# Side-chain changes in a minibinder against a cyanobacterial DUF1257 protein

The starting design is a 63-residue minibinder modelled against a DUF1257 domain-containing protein from Cyanobacteriota. The target sequence may represent a single domain.

Target: MSHLSILPTAYTRADLLETALQHEGFDVAKSAVMAPFNGKSHLVDLLANLPDGSPSLGWGLGSDGVITMVGDLQRLARHQSLEARLQRVARRYALLAALESMDCFGSSATMIIESF

Starting design: MEVKTVKQKDIKNFVEKIIEKTKKYKPEYKIRFLFKSGRIITLRIFLEDNELEIFVKEEYLKN

A model of the two together, with the target as the first chain:
Amino acid sequence: MSHLSILPTAYTRADLLETALQHEGFDVAKSAVMAPFNGKSHLVDLLANLPDGSPSLGWGLGSDGVITMVGDLQRLARHQSLEARLQRVARRYALLAALESMDCFGSSATMIIESF
Amino acid sequence: MEVKTVKQKDIKNFVEKIIEKTKKYKPEYKIRFLFKSGRIITLRIFLEDNELEIFVKEEYLKN
């Protein structure tokens, strides 16, 4: 029997999360209703789907500014490719946050680049 | 290894170009940005199992 879980996340910026999800291949809808569980719809600020039939995931911004994730944890645990993709979303979000924060560090930087 | 000064406004576009090169030629990149404030942002960008991986590290340079 599937059910939706609500989990806290470290995300605070829904706009960056939306972009990170899109970069990792998700179709993202804003201010959407998740498919019902127990006959009850769940409103989310972001609803993400993959075209491969993976379970839908949602995120909601709480009053404290913390974003919570809504999803079927049992199905997520069985979809290893989805779990790995969500880890990449988190890393993509961190990149976007770092790039934006650099706006506050000055007009220039010394860049050191290595390739292997 | 390449070292150069980059304008803040160009950093995003440069990182995007590195991402495209990573997808096309499959090298691993390590990129460090050193700011006058002492802030260091390190990126590691590579492919693993044909999936793009991006790691970000933030640290401060102490004198």

The binder's first two strands flank the target strand running from A109 to F116 and pair with it through backbone hydrogen bonds. Its first helix and its second and third strands gather around target M102 and F105. Its fourth strand follows the target helix from R88 to L95, where binder E51 and E53 form salt bridges with target R88 and R91, respectively.

All structures and binding outcomes here are predictions, with no experimental data behind them. Each step mutates the best design so far, called the reference, and is compared with it.

## Step 1: E2N, I11R and E51Y

Together, E2N, I11R and E51Y are expected to lower affinity sharply, and the starting design remains the reference. The variant has no reliable pose. In the reference, binder E2 pairs with target I113, I11 rests on target M102, and E51 forms a salt bridge with target R88. Placing a charge against methionine or removing the salt bridge could each be costly, but their effects cannot be separated.

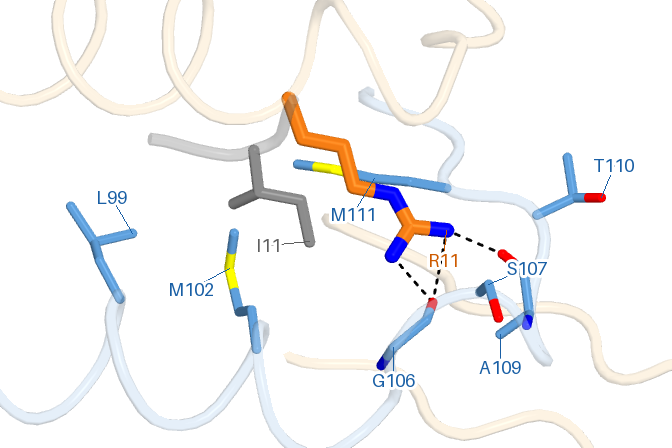
Binder mutation I11R near target L99, M102 and M111, with the old side chain in gray, the new one in orange and target residues in blue. In every panel, a dashed line is a polar contact in that particular model; the text follows the consensus of the predictions, so the two can differ.

## Step 2: E28V

Predicted binding by the E28V variant resembles that of the reference, and the mutation is not kept. In the binder's second strand, valine retains both the backbone hydrogen bond to target F116 and the packing against it. The glutamate's charge therefore seems to contribute little.

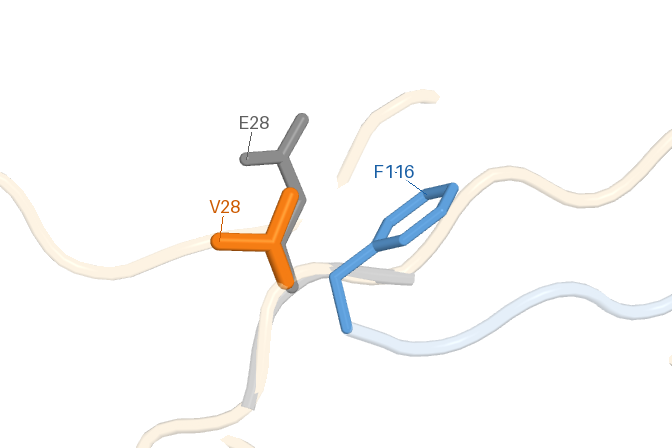
Binder mutation E28V beside target F116.

## Step 3: R39Y

The modelled effect of R39Y is to strengthen binding, and this variant becomes the reference. Arginine in the binder's third strand lies against target F105. Tyrosine keeps that contact and adds a hydrogen bond to target S101, so an aromatic ring with a polar tip plausibly suits both neighbours. Elsewhere, binder F35 reaches target S108, and binder E53 gains a salt bridge with target R88.

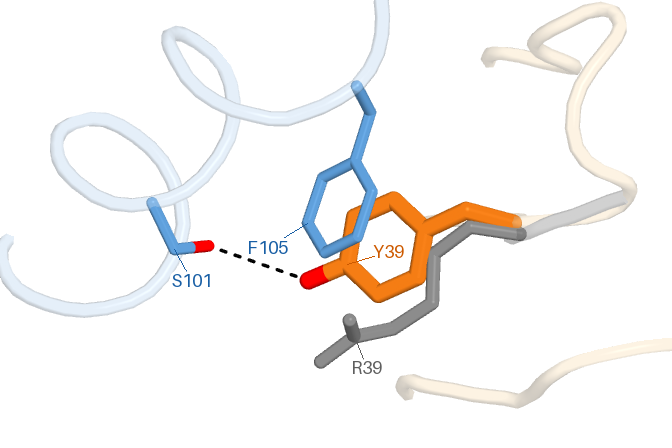
Binder mutation R39Y with target S101 and F105.

## Step 4: Q8V

With Q8V in place, the binder is predicted to outbind the reference, and the mutation joins R39Y. Glutamine in the first helix contacts target M102, D103 and S107 and hydrogen-bonds to D103. Valine gives up that bond but keeps the packing and the backbone bond to target S107, and it also touches target S108.

A compact nonpolar group may fit here better than a flexible amide. The gain comes despite lost packing between binder V6 and target A109, and between binder F35 and target S108.

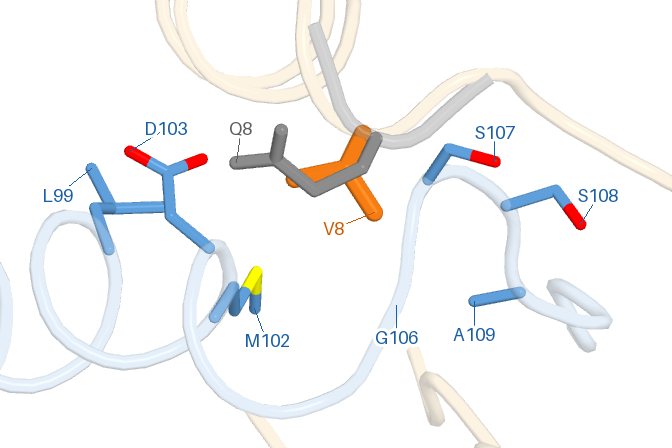
Binder mutation Q8V among target M102, D103, S107 and S108.

## Step 5: M1R, R32V and I54K

The combination of M1R, R32V and I54K is expected to weaken binding greatly and is discarded. No dependable pose emerges. In the reference, binder M1 covers target I112 and E114, R32 pairs with and lies against target I112, and I54 sits on target R92 and L95. Lysine at 54 would put a positive charge beside an arginine and a leucine, which is one possible cause among several.

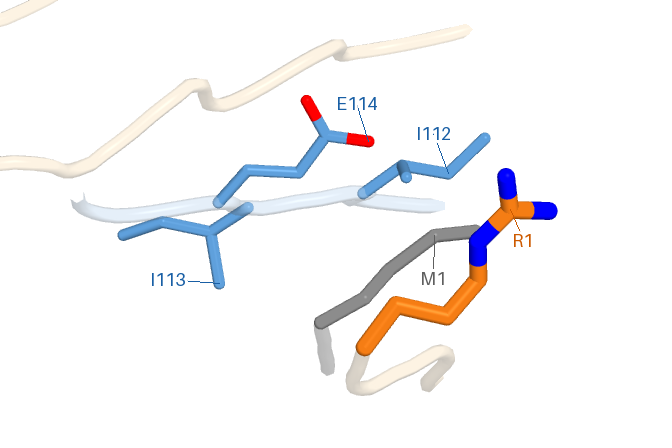
Binder mutation M1R near target I112, I113 and E114, with the variant laid onto the earlier design's pose.

## Step 6: K4Q

Computed binding by the K4Q variant is about level with the reference, which stays unchanged. Like lysine, glutamine in the first strand rests on target M111 and makes a backbone hydrogen bond to it. The positive charge appears dispensable.

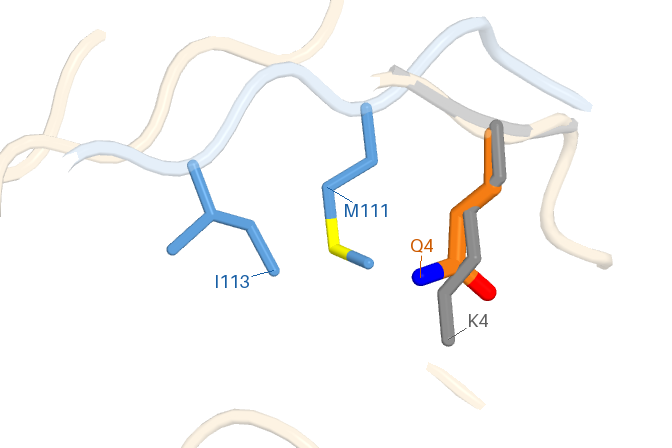
Binder mutation K4Q near target M111 and I113.

## Step 7: K4F

In the model, K4F leaves binding essentially as it was, and it is not adopted. Phenylalanine keeps the contacts with target M111 and extends to target I113. Binder V6 regains its packing on target A109, while binder E2 loses its packing on target I113. The ring may redistribute contact along the strand without a net benefit.

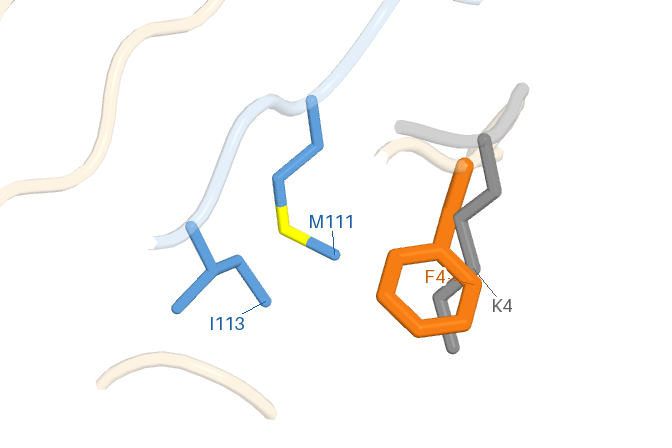
Binder mutation K4F against target M111 and I113.

## Step 8: F35W

With F35W in place, the binder is predicted to fall far short of the reference, so phenylalanine stays. F35, in the second strand, nestles among target M102, F105 and A109, where the helix turns back into the strand. The tryptophan variant cannot be placed with confidence. Its larger ring system may not fit this hydrophobic corner.

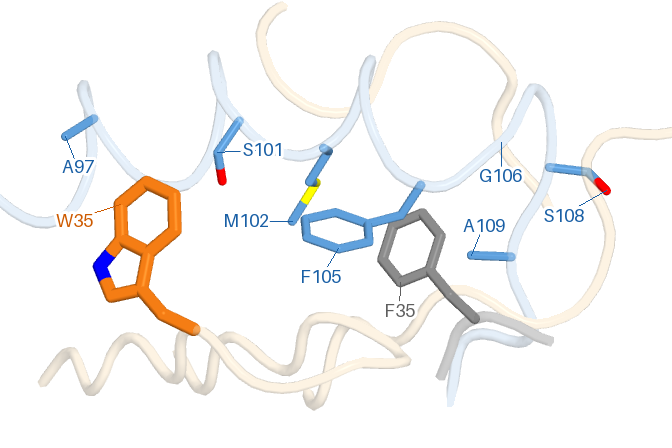
Binder mutation F35W near target M102, F105 and A109, with the variant laid onto the earlier design's pose.

## Step 9: F35V

F35V is expected to reduce affinity severely and is also dropped. Again the pose is unresolved. Valine is hydrophobic but probably too short to span target M102, F105 and A109. Since larger and smaller replacements both fare badly, the site seems to select for shape as well as nonpolar character.

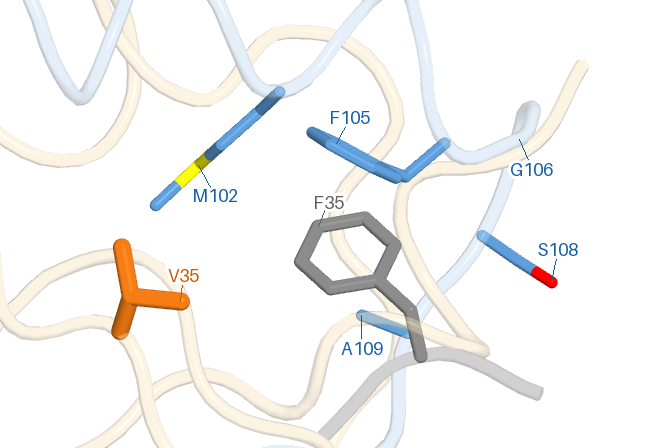
Binder mutation F35V near target M102, F105 and A109, with the variant laid onto the earlier design's pose.

## Step 10: Y60F

Predicted binding by the Y60F variant is comparable to that of the reference, and tyrosine is retained. Y60, in the fourth strand, only grazes target F105, whereas phenylalanine packs against it. Neither the hydroxyl nor the firmer ring contact seems to matter much.

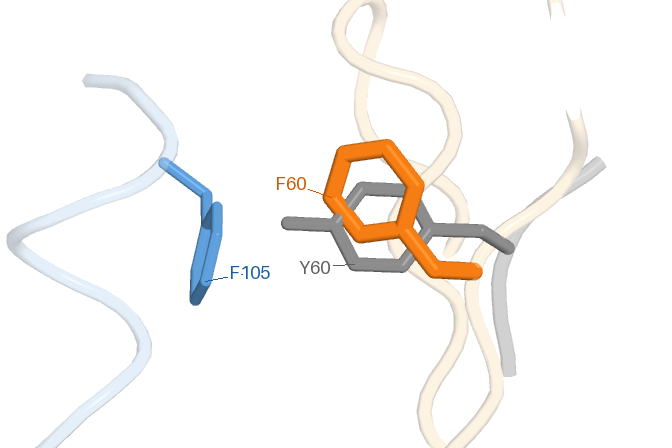
Binder mutation Y60F beside target F105.

## Step 11: Y39Q, I54Y and F55W

The computed effect of Y39Q, I54Y and F55W is weaker binding, and none is kept. Binder Q39 still meets target F105 but lacks the hydrogen bond to target S101. Binder Y54 retains packing on target R92 and L95 and adds a hydrogen bond to R92, while W55 lies on target R91 as phenylalanine does.

Binder E16 gains a salt bridge with target R92, but binder E51 and E53 both lose theirs with target R88. The losses may outweigh the new bonds, although no single mutation can be blamed.

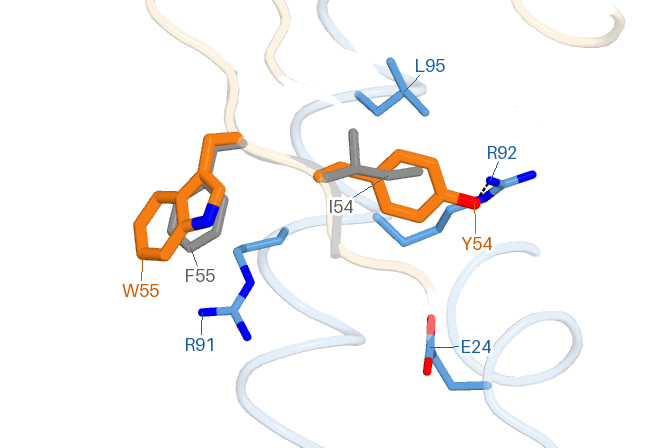
Binder mutations I54Y and F55W near target R91, R92 and L95.

## Step 12: F14E

With F14E in place, the binder is predicted to underperform the reference, which stands. F14 extends from the first helix onto target M111 and I113, whereas glutamate reaches only M111. A carboxylate is probably a poor partner for this nonpolar face, and a new salt bridge between binder R32 and target E114 does not make up the difference.

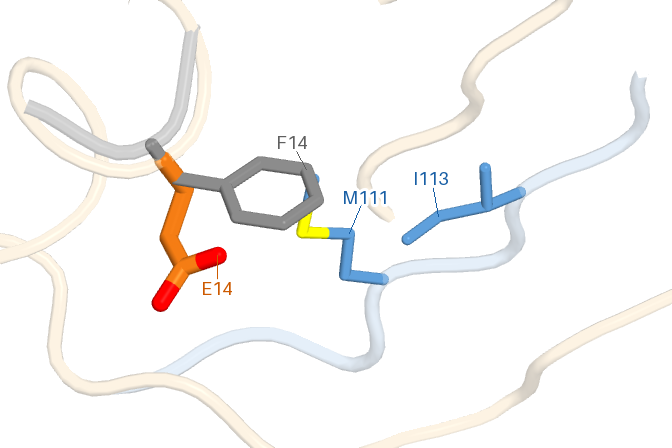
Binder mutation F14E near target M111 and I113.

## Step 13: I31A, F35M and I41T

Introducing I31A, F35M and I41T is expected to lower affinity drastically, and the set is rejected. The model finds no credible pose. In the reference, binder I31 covers target M111 and I113, F35 fills the corner by target F105, and I41 meets target A98 and M102. Shortening one side chain, removing a ring and adding a hydroxyl probably erode the hydrophobic centre, in unknown proportions.

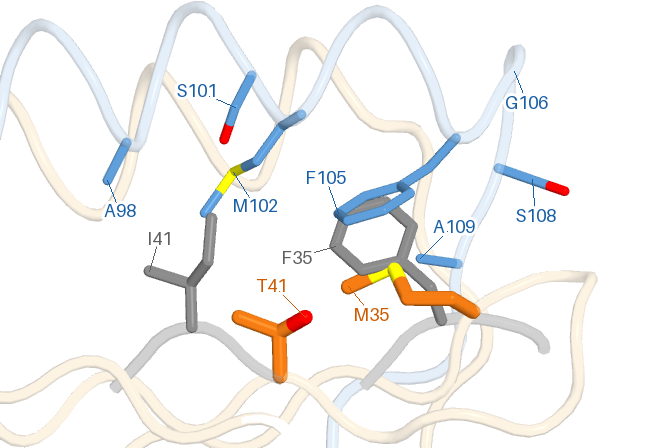
Binder mutations F35M and I41T near target A98, M102, F105 and A109.

## Step 14: F14Y, F55W and E58D

Modelled binding by the variant with F14Y, F55W and E58D trails that of the reference, so it is set aside. Binder Y14 touches target M111 but, like glutamate in step 12, misses target I113. Binder W55 stays on target R91, and D58 loses the marginal contact that E58 has with target A98. The repeated loss at I113 is suggestive, but the other mutations may contribute.

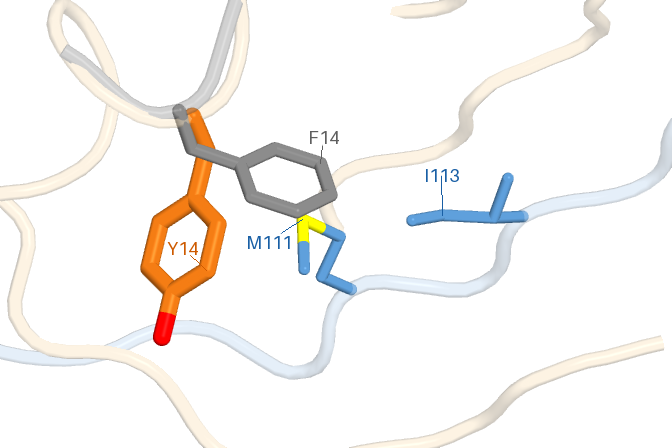
Binder mutation F14Y near target M111 and I113.

## Step 15: K4M

K4M leaves predicted binding much as it was, and lysine remains. Methionine preserves the backbone bond and packing with target M111. Charged, polar, aromatic and aliphatic residues all perform similarly here, suggesting that binder position 4 acts mainly through its backbone.

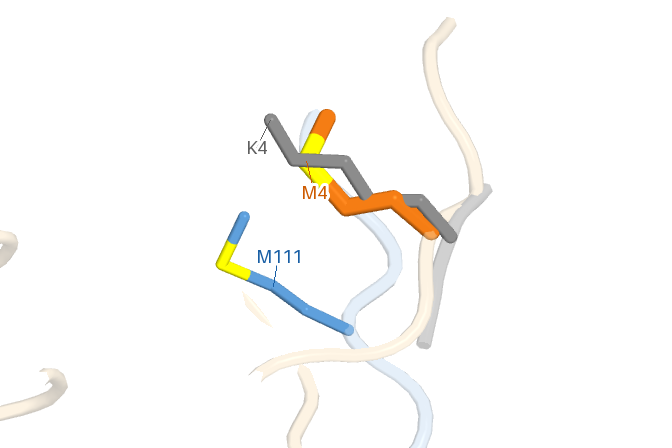
Binder mutation K4M beside target M111.

## Step 16: M1N, K30H and V56P

With M1N, K30H and V56P in place, the binder is predicted to surpass the reference, and all three are carried forward. Binder N1 keeps methionine's contacts with target I112 and E114. Binder H30 retains the backbone bond to target E114 and adds packing on target F116.

Binder P56 sits on target A94 and L95 as valine does, while nearby I54 gains a backbone hydrogen bond to target R91. Proline may hold the strand in a favorable shape, and histidine may help through its ring, but neither is tested alone.

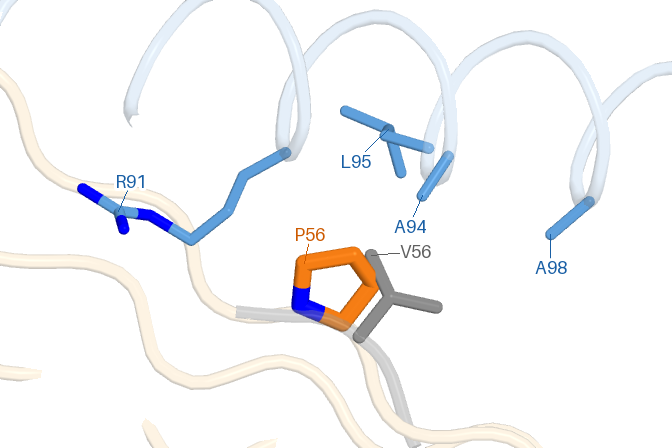
Binder mutation V56P near target R91, A94, L95 and A98.

## Step 17: N1D, Y29F and E58K

Jointly, N1D, Y29F and E58K are expected to cause a large loss of affinity and are not retained. Binder N1 rests on target I112 and E114, whereas D1 only brushes target I113 to S115, perhaps repelled by E114. Binder F29 keeps tyrosine's contact with target S115 but loses target I113, and position 58 shifts from target A98 to F105.

Binder I54 also loses its backbone bond to target R91 and its packing on target R92. New contacts from binder K26 to target S115 and binder I41 to target F105 apparently do not compensate. The individual contributions remain unresolved.

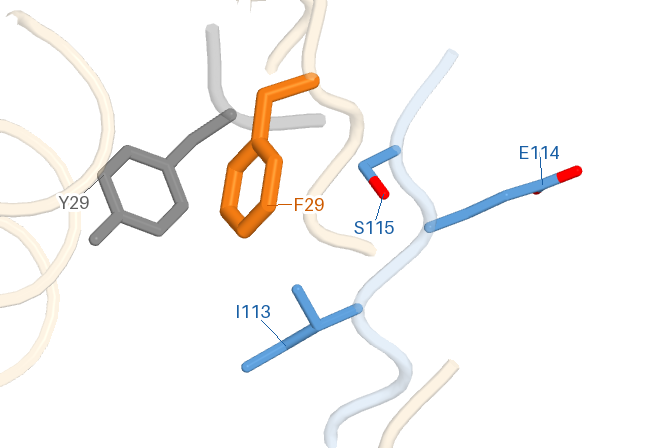
Binder mutation Y29F near target I113, E114 and S115.

## The resulting design

The best design comes from step 16 and carries M1N, Q8V, K30H, R39Y and V56P. It is predicted to bind far better than the starting design, with a confidently modelled interface.

Final design: NEVKTVKVKDIKNFVEKIIEKTKKYKPEYHIRFLFKSGYIITLRIFLEDNELEIFPKEEYLKN

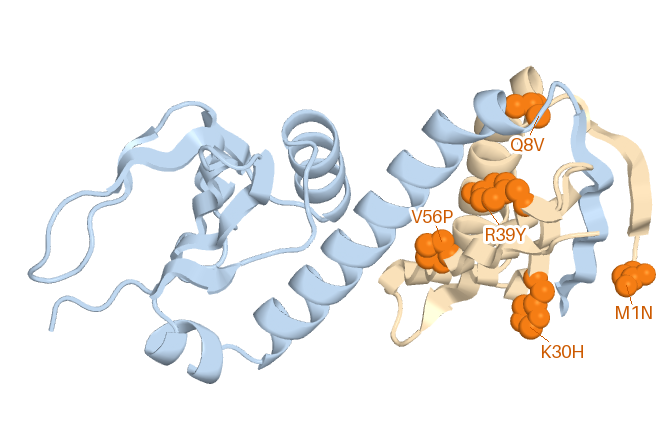
The whole final complex, with the target in pale blue, the binder in pale orange and side chains that differ from the start as orange spheres.

## What the target favors

The predictions favor backbone pairing on both sides of target A109 to F116, supported by closely fitted hydrophobic side chains. Binder F35 is the clearest requirement, since neither tryptophan nor valine can replace it against target M102, F105 and A109. Phenylalanine is also preferred at binder 14, over target M111 and I113. Binder I11, I31, I41 and I54 supply further nonpolar packing, though they are changed only in combinations.

Around target S101 to S108, the models prefer valine at binder 8 and tyrosine at 39. The tyrosine's bond to target S101 is absent from the final model, so its packing on F105 may matter more. Binder E51 and E53 complement target R88 and R91, and N1, H30 and P56 are favored as a group. Binder positions 4, 28 and 60 tolerate the replacements tried.

The predictions argue against resizing binder F35, placing charges on the hydrophobic face, or giving up the salt bridges to target R88. An added contact alone does not ensure better predicted binding.